# A minibinder interface on an LpdD-like protein

The target was an LpdD-like chaperone-like domain-containing protein from unclassified candidate division NC10.

Target sequence: MQFEFDAGAGRHRVWGTAFVSQEGLAVNLVGGDVPHIGAVAISIPRPSRADARRRSATTSVFALLGHKEDELARPFAASLAQALGRTTVVVAGVHIRRAGPGDIAKVFENAGRAVETIIARVKAPSRDR

Starting binder sequence: SIEELLREILRLFDTSKSNIEFGERLGEAIARYLGIENYEVRVYPEGDRIIVIITREDDDDDQ

Predicted complex (target, then binder):
Amino acid sequence: MQFEFDAGAGRHRVWGTAFVSQEGLAVNLVGGDVPHIGAVAISIPRPSRADARRRSATTSVFALLGHKEDELARPFAASLAQALGRTTVVVAGVHIRRAGPGDIAKVFENAGRAVETIIARVKAPSRDR
Amino acid sequence: SIEELLREILRLFDTSKSNIEFGERLGEAIARYLGIENYEVRVYPEGDRIIVIITREDDDDDQ
Repeated sequence: MQFEFDAGAGRHRVWGTAFVSQEGLAVNLVGGDVPHIGAVAISIPRPSRADARRRSATTSVFALLGHKEDELARPFAASLAQALGRTTVVVAGVHIRRAGPGDIAKVFENAGRAVETIIARVKAPSRDR
Repeated sequence: SIEELLREILRLFDTSKSNIEFGERLGEAIARYLGIENYEVRVYPEGDRIIVIITREDDDDDQ
């Protein structure tokens, strides 16, 4: 199962491709000026240590030198792994030149919408198109 | 293609014995995806994350 997604518009738009296999979920998340690779996050779902009835995730972050996408990639991967119960890899390349706090907040909001879209697509009965 | 890279990353994670080994393999996979032929990959932990450095090595100094 493979599909594209996007959220938002303009310079705060995020988009990418999601790939679902037996090994787990892999997502390429891009935004800003030019697609690139700044960070990779890997999240593994686990029972919560505080409450085994709840799902948690252990997330590892691999940051490329000079990039800060790990701040976005980590929660993105963790949310997907927790929601879907699957190992999740996120390859993130989101960069906005001269971003202020408002730009950053809008990108995070759009990323949250993208997470919801991916969850809905993965949980839906496959068929359409 | 990005699709091939994503598949490779999932398999590398499944077959690597440690985060350091995975980080090294990840850096090599990214370098190949980007078309970098002469590179060195260094990996080290820093706090709660792992830093991956892809250094391009160039033996021609001009021309």

All structures and binding outcomes here came from prediction, and none was measured.

## The helices and the pairing strand

In the first step, putting Ser in place of binder Leu6 sharply lowered predicted affinity relative to the template, the best design so far and at this point the starting sequence. Leu6, in the binder's first helix, had rested on target Ala26, Val27, Asn28 and Val91. With serine, the binder could not be placed reliably. A small hydroxyl-bearing side chain probably left this largely nonpolar strand surface poorly covered.

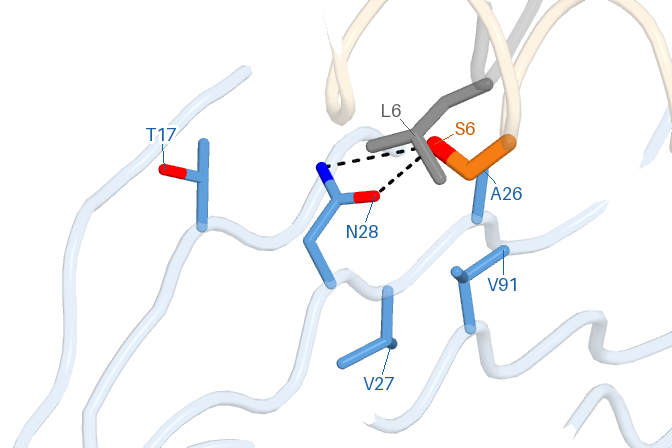
Leu6 to Ser beside target Ala26, Val27, Asn28 and Val91, with the old side chain gray, the new one orange and the target's residues blue. These views use one predicted model apiece and draw its polar contacts as dashes; the discussion ignores those that don't recur across predictions.

Ile50 to Val had no clear effect on predicted binding, and the template kept Ile. This residue, in the binder's second strand, made backbone hydrogen bonds with target Val61 and Ala63 and leaned against Phe62. Valine preserved all of this. Strand pairing uses main-chain atoms, and valine is branched at the beta carbon like isoleucine, so the missing carbon apparently mattered little.

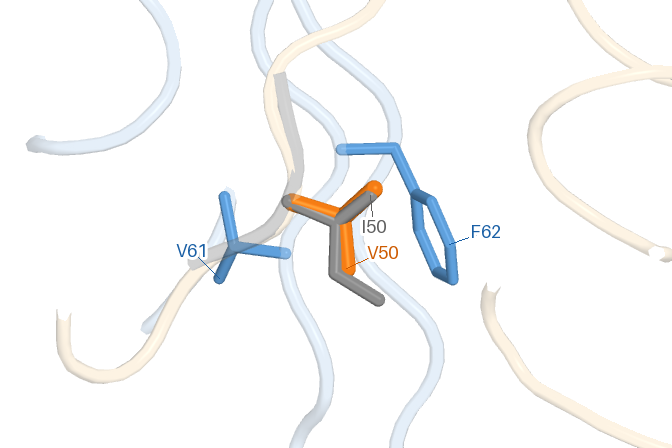
Ile50 to Val beside target Val61 and Phe62.

For binding the target, Ile30 to Met made the design inferior to the template in the prediction. Ile30, in the binder's second helix, had met target Ile37, whereas the methionine variant had no dependable bound arrangement. Both side chains are hydrophobic, so the loss may have reflected shape, with a flexible chain fitting less snugly than a compact, branched one.

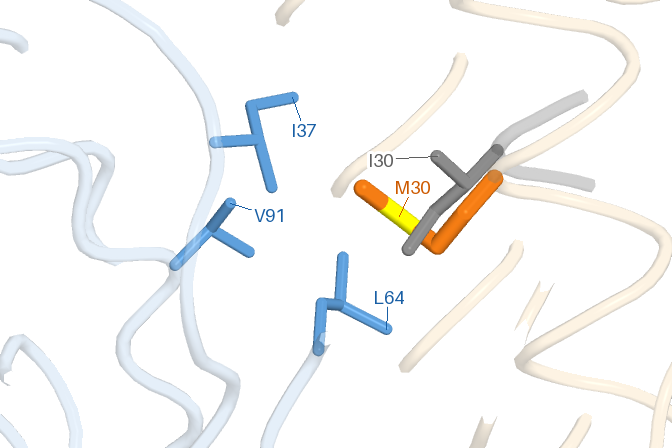
Ile30 to Met with target Ile37, Leu64 and Val91.

The Ile2 to Arg edit seemed to hurt predicted binding badly. Near the start of the binder's first helix, Ile2 had lain against target Asn28, and with arginine the position of the binder became uncertain. Although asparagine is polar, the site evidently suited a compact nonpolar group better than a long, charged one that is costly to shield from water.

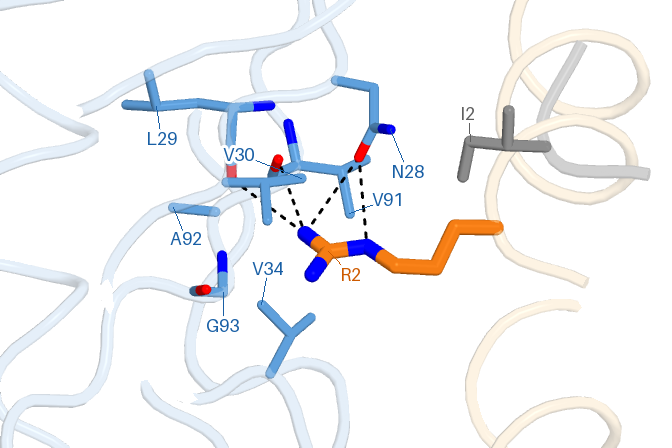
Ile2 to Arg near target Asn28, Val30, Val34 and Val91.

Introducing Ile50 to Met left modelled binding steady, and the edit was not kept. Like isoleucine, methionine touched target Phe62 while its backbone paired with Val61 and Ala63. Beta branching was therefore apparently dispensable here, and the same exchange that had been costly at binder position 30 was tolerated.

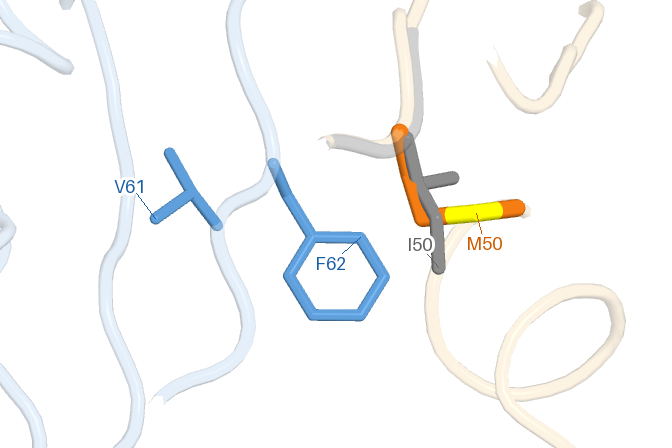
Ile50 to Met beside target Val61 and Phe62.

## The middle of the first helix

When binder Leu6 was changed to Thr, predicted affinity fell. The leucine's fit against target Ala26, Val27, Asn28 and Val91 gave way to an unreliable model of the complex. The penalty was smaller than with serine, perhaps because threonine's methyl group restored a little nonpolar surface, though it remained short, polar and less suited to a helix than leucine.

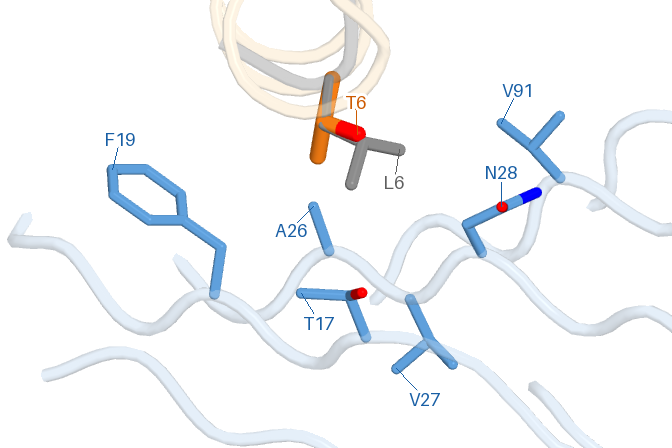
Leu6 to Thr, laid onto the template's pose, near target Ala26, Val27, Asn28 and Val91.

Leu6 to His together with Leu10 to Tyr greatly weakened predicted binding. These binder leucines, a helical turn apart, had shared target Ala26, with Leu6 extending toward Val91 and Leu10 toward Glu23, Gly24 and Val89. The variant yielded no trustworthy placement. Rigid rings with polar atoms may have fitted this surface poorly, but the loss could not be divided between the edits.

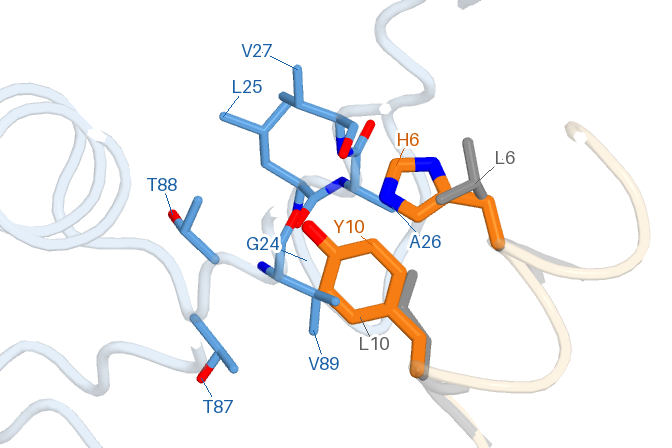
Leu6 to His and Leu10 to Tyr, laid onto the template's pose, near target Gly24, Ala26, Val27 and Val89.

Leu10 to His alone made the binder far inferior to the template in predicted binding. Its position on the target was again unresolved, so nothing could be said of new contacts. Leucine had covered target Gly24, Ala26 and Val89, which offer no side-chain hydrogen bond partners, and histidine's polar ring would probably have shed water there with little compensation.

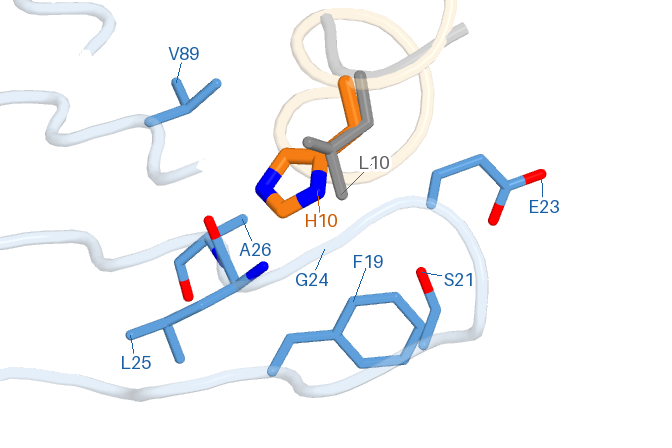
Leu10 to His, laid onto the template's pose, near target Glu23, Gly24, Ala26 and Val89.

The combination of Leu10 to Trp and Arg49 to His seemed to do great harm to predicted binding. Arg49, in the binder's second strand, had touched target Val61 and formed a salt bridge with Asp70. No credible bound model remained. Tryptophan may have crowded the leucine's site at target Gly24 and Ala26, and histidine lacks arginine's reach and dependable charge, but neither edit was tested alone. The starting sequence remained the template.

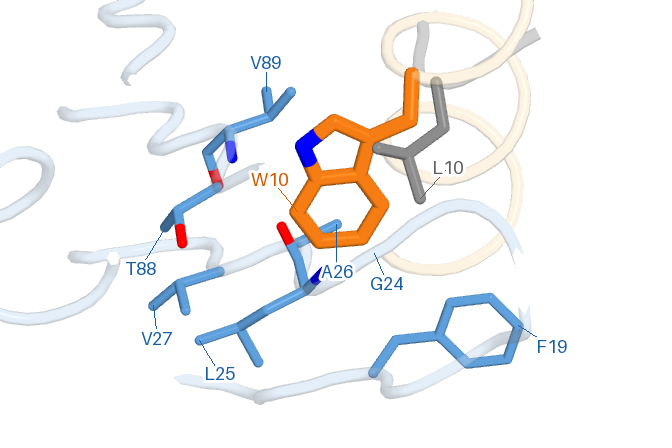
Leu10 to Trp, laid onto the template's pose, near target Phe19, Gly24, Ala26 and Val89.

## The second helix and the strands near target Leu65

Introducing Glu28 to Tyr and Ile53 to Glu gave tighter predicted binding, and both edits entered the template. Binder position 28, in the second helix, had no persistent target contact in either form, while position 53, in the second strand, touched target Leu65 before and after. Elsewhere, binder Leu10 gained contact with target Leu25, and binder Ile30 with target Leu64. The helices may have settled more closely, but the edited residues' own contacts did not explain the gain, and neither could be credited alone.

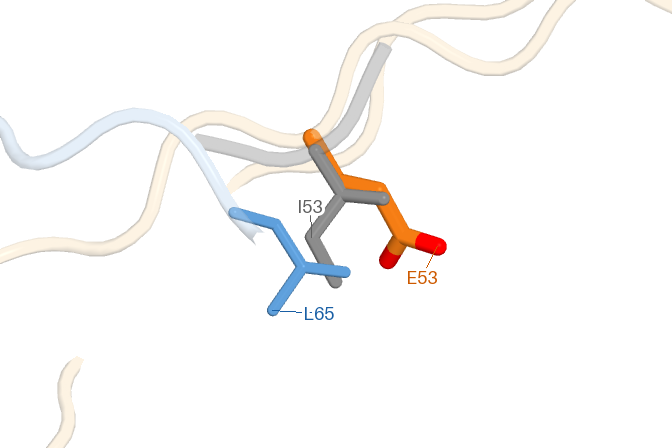
Ile53 to Glu beside target Leu65.

When Phe13 to Gln and Ile30 to Tyr were put into this template, predicted affinity dropped steeply. Phe13, in the binder's first helix, had spanned target Ile42, Ile44 and Thr87, whereas glutamine reached only Ile42. Tyr30 kept target Ile37 and Leu64 and added Val91, but binder Val52 lost its backbone hydrogen bond to target Leu65. Either the loss of aromatic cover or crowding by the tyrosine could have been responsible.

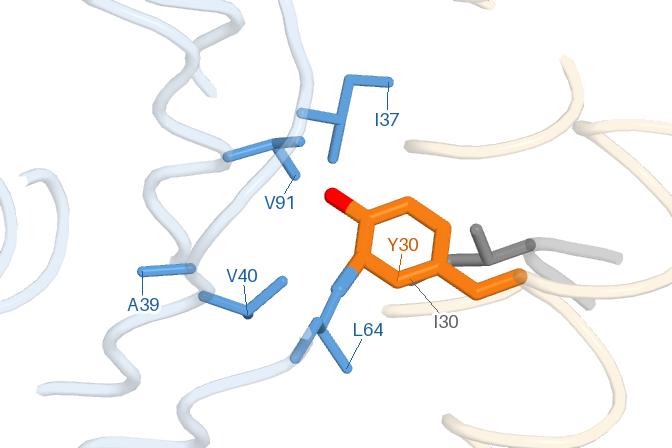
Ile30 to Tyr with target Ile37, Val40, Leu64 and Val91.

Asn19 to Leu combined with Glu53 to Ala had no net effect on predicted binding, and the pair was not retained. In the binder's second helix, Leu19 kept asparagine's contact with target Phe62 and added Ser60. Ala53 still touched target Leu65, and binder Arg49 gained contact with target Ala63. The edits might each have been neutral, or their effects might have cancelled.

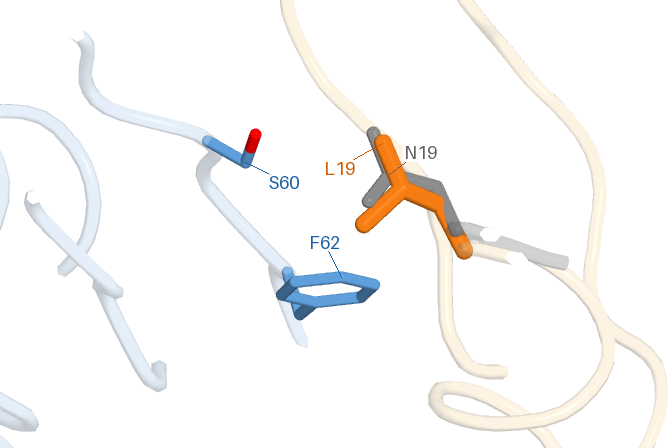
Asn19 to Leu beside target Ser60 and Phe62.

Glu53 to Met left the binder inferior to the template in computed binding. Methionine touched target Leu65 just as glutamate had, while the distant contact between binder Leu10 and target Leu25 disappeared. A more hydrophobic side chain thus brought no benefit despite its leucine neighbour. The position may have been exposed enough to favor a charged group, although the contacts did not establish this.

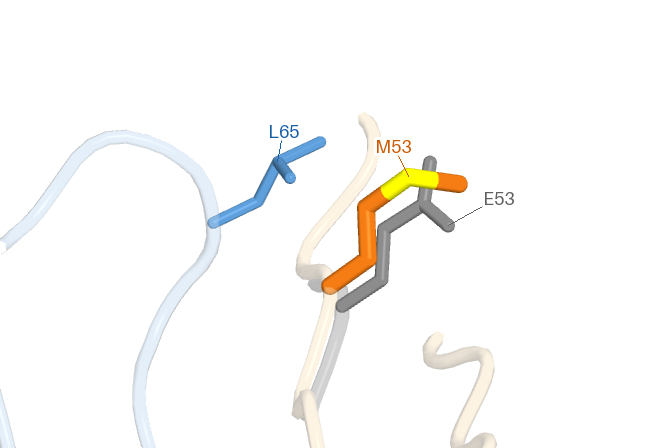
Glu53 to Met beside target Leu65.

The Tyr44 to Phe edit seemed to do nothing for predicted binding, so the template kept Tyr. In the binder's first strand, the tyrosine had only grazed target Leu65, and phenylalanine made no lasting contact with the target. The hydroxyl group evidently contributed little at this margin of the interface.

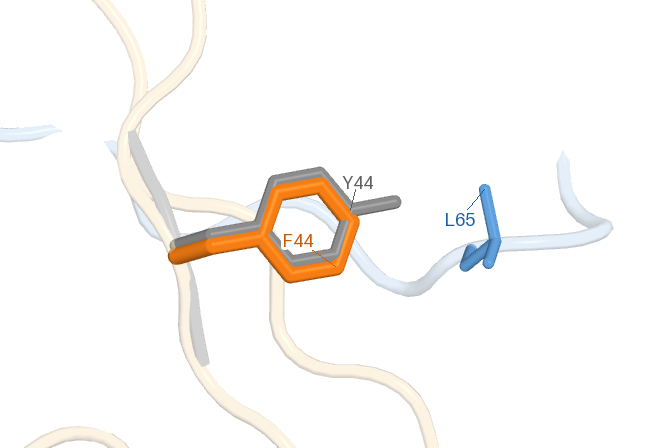
Tyr44 to Phe near target Leu65.

## Around target Phe19 and Phe62

Introducing Glu3 to Val gave tighter modelled binding, and the edit was carried forward. Glu3, in the binder's first helix, had both touched and hydrogen-bonded to target Gln2. Valine gave up the hydrogen bond but stayed against Gln2 and reached target Phe19, which binder Leu6 now also contacted. Nonpolar cover for this ring was probably worth more than a hydrogen bond for which water could compete.

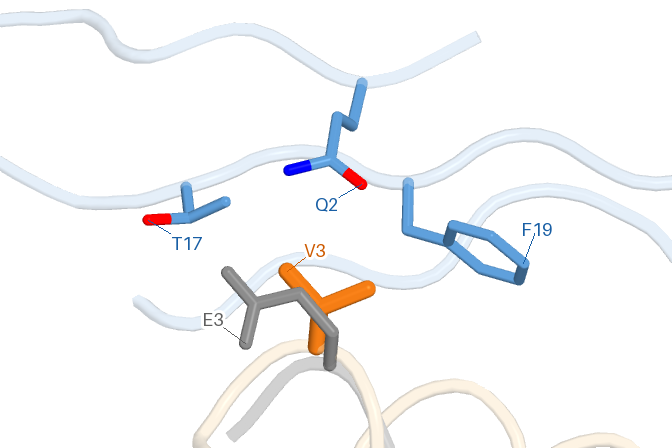
Glu3 to Val with target Gln2, Thr17 and Phe19.

When Asn19 to Leu was put into the binder by itself, predicted affinity rose, and this variant became the template. Both side chains touched target Phe62, but leucine presumably made a better partner for the ring than a polar amide. The gain came even though binder Arg49 lost its salt bridge to target Asp70, and binder Ile51 and Glu53 left target Leu65. The earlier neutral result with Leu19 suggested that Ala53 had masked a benefit, although that design also lacked Val3.

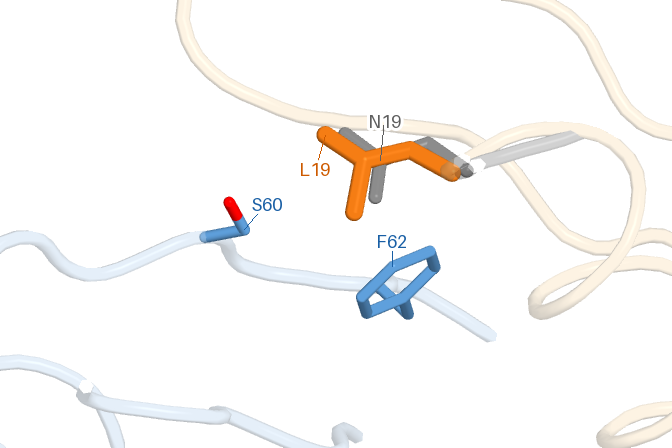
Asn19 to Leu with target Ser60 and Phe62.

Ile50 to Leu weakened predicted binding. The binder's backbone bonds to target Val61 and Ala63 persisted, as did the contact with Phe62. Binder Leu19 even gained target Ser60, Arg49 regained target Asp70, and Ile51 returned to target Leu65, so the contacts did not explain the decline. Valine and methionine had been tolerated in an earlier template, which left either leucine's particular shape or the changed background as a possible cause.

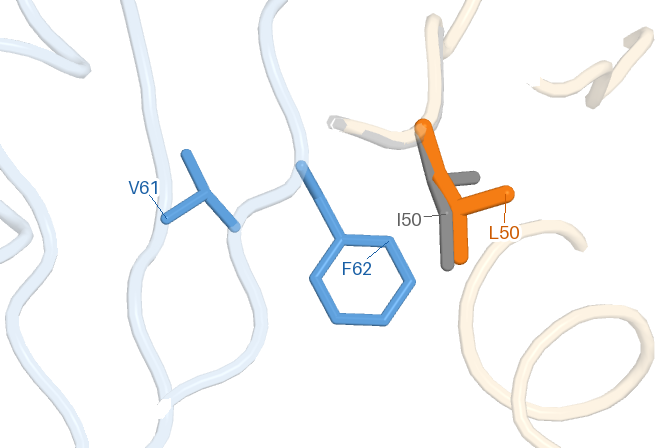
Ile50 to Leu beside target Val61 and Phe62.

Leu26 to Val with Val52 to Gln made the design far inferior to the template in predicted binding. In the binder's second helix, the shorter Val26 kept target Val40 but no longer reached Phe62. In the strand, Gln52 kept target Phe62 and the backbone bond to Ala63 and added one to Leu65, but lost Leu64. Binder Ile30 also left target Leu64, and binder Arg49 left target Val61.

Binder Asp14 meanwhile approached the like-charged target Glu23. A restored salt bridge from binder Arg49 to target Asp70 and renewed contact of binder Glu53 with target Leu65 did not compensate. Thinner hydrophobic packing around Phe62 and Leu64 was a plausible cause, though each edit's share was unknown.

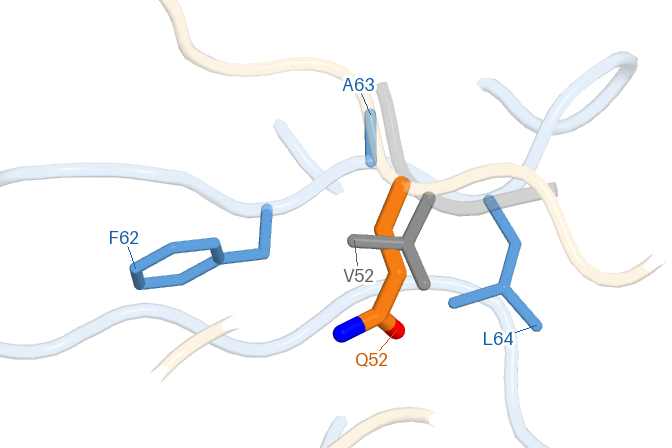
Val52 to Gln with target Phe62, Ala63 and Leu64.

## The first helix at target Gly24 and Ala26

The Leu10 to Phe edit seemed to hurt predicted binding and was not kept. Phenylalanine retained target Gly24, Leu25, Ala26 and Val89 but exchanged Phe19 for Glu23. Along the same helix, binder Val3 lost target Gln2, Leu6 lost target Asn28, and Phe13 lost target Thr87. The binder's strand regained contacts with target Asp70 and Leu65, to no overall benefit. The ring probably displaced the helix, consistent with the poor showing of every variant with a ring at this position.

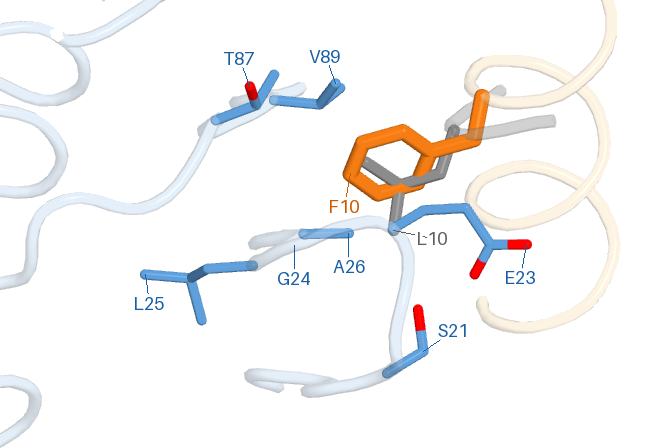
Leu10 to Phe with target Glu23, Gly24, Leu25, Ala26 and Val89.

## The whole interface

The best design overall carried Glu3 to Val, Asn19 to Leu, Glu28 to Tyr and Ile53 to Glu. Its interface was modelled with confidence, and it was predicted to bind far better than the starting design.

Final binder sequence: SIVELLREILRLFDTSKSLIEFGERLGYAIARYLGIENYEVRVYPEGDRIIVEITREDDDDDQ

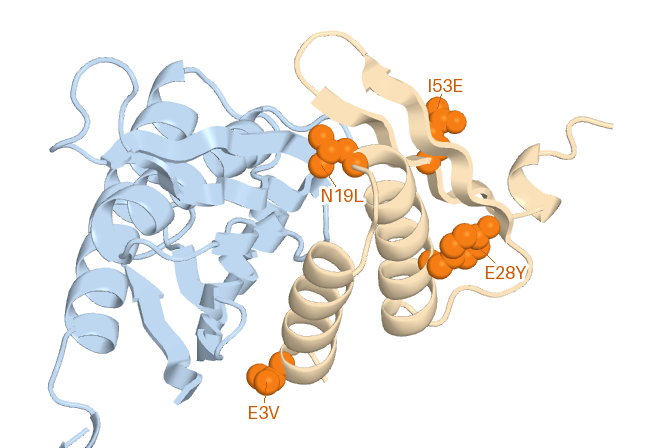
The whole final complex, with the target pale blue, the binder pale orange and the side chains that differ from the start as orange spheres.

The predictions favored a close aliphatic fit along the binder's first helix: Ile2 at target Asn28, Leu6 across Ala26 to Val91, and Leu10 over Gly24, Ala26 and Val89. Val3 extended this surface to target Phe19. Arginine at position 2, small polar residues at 6 and rings at 10 were disfavored.

Target Phe62 was the other hub, met by binder Leu19, Phe22, Leu26, Ile50 and Val52, while binder Ile30 covered target Ile37 and Leu64. Here the predictions preferred leucine to asparagine at 19, isoleucine to methionine at 30, and isoleucine to leucine at 50. Phe13, Leu26 and Val52 appeared worth keeping large enough and nonpolar enough to fill their sites, although they were changed only in pairs of edits.

The backbone pairing of binder Ile50 and Val52 with target Val61 and Ala63 persisted in the final model, as did the untested salt bridge from binder Asp48 to target Arg74. The bridge to target Asp70 appeared dispensable, and glutamate was preferred to methionine at binder position 53. Overall, the predictions favored well-fitted nonpolar side chains over the target's strands, and disfavored extra bulk or polarity in that core even when new contacts came with it.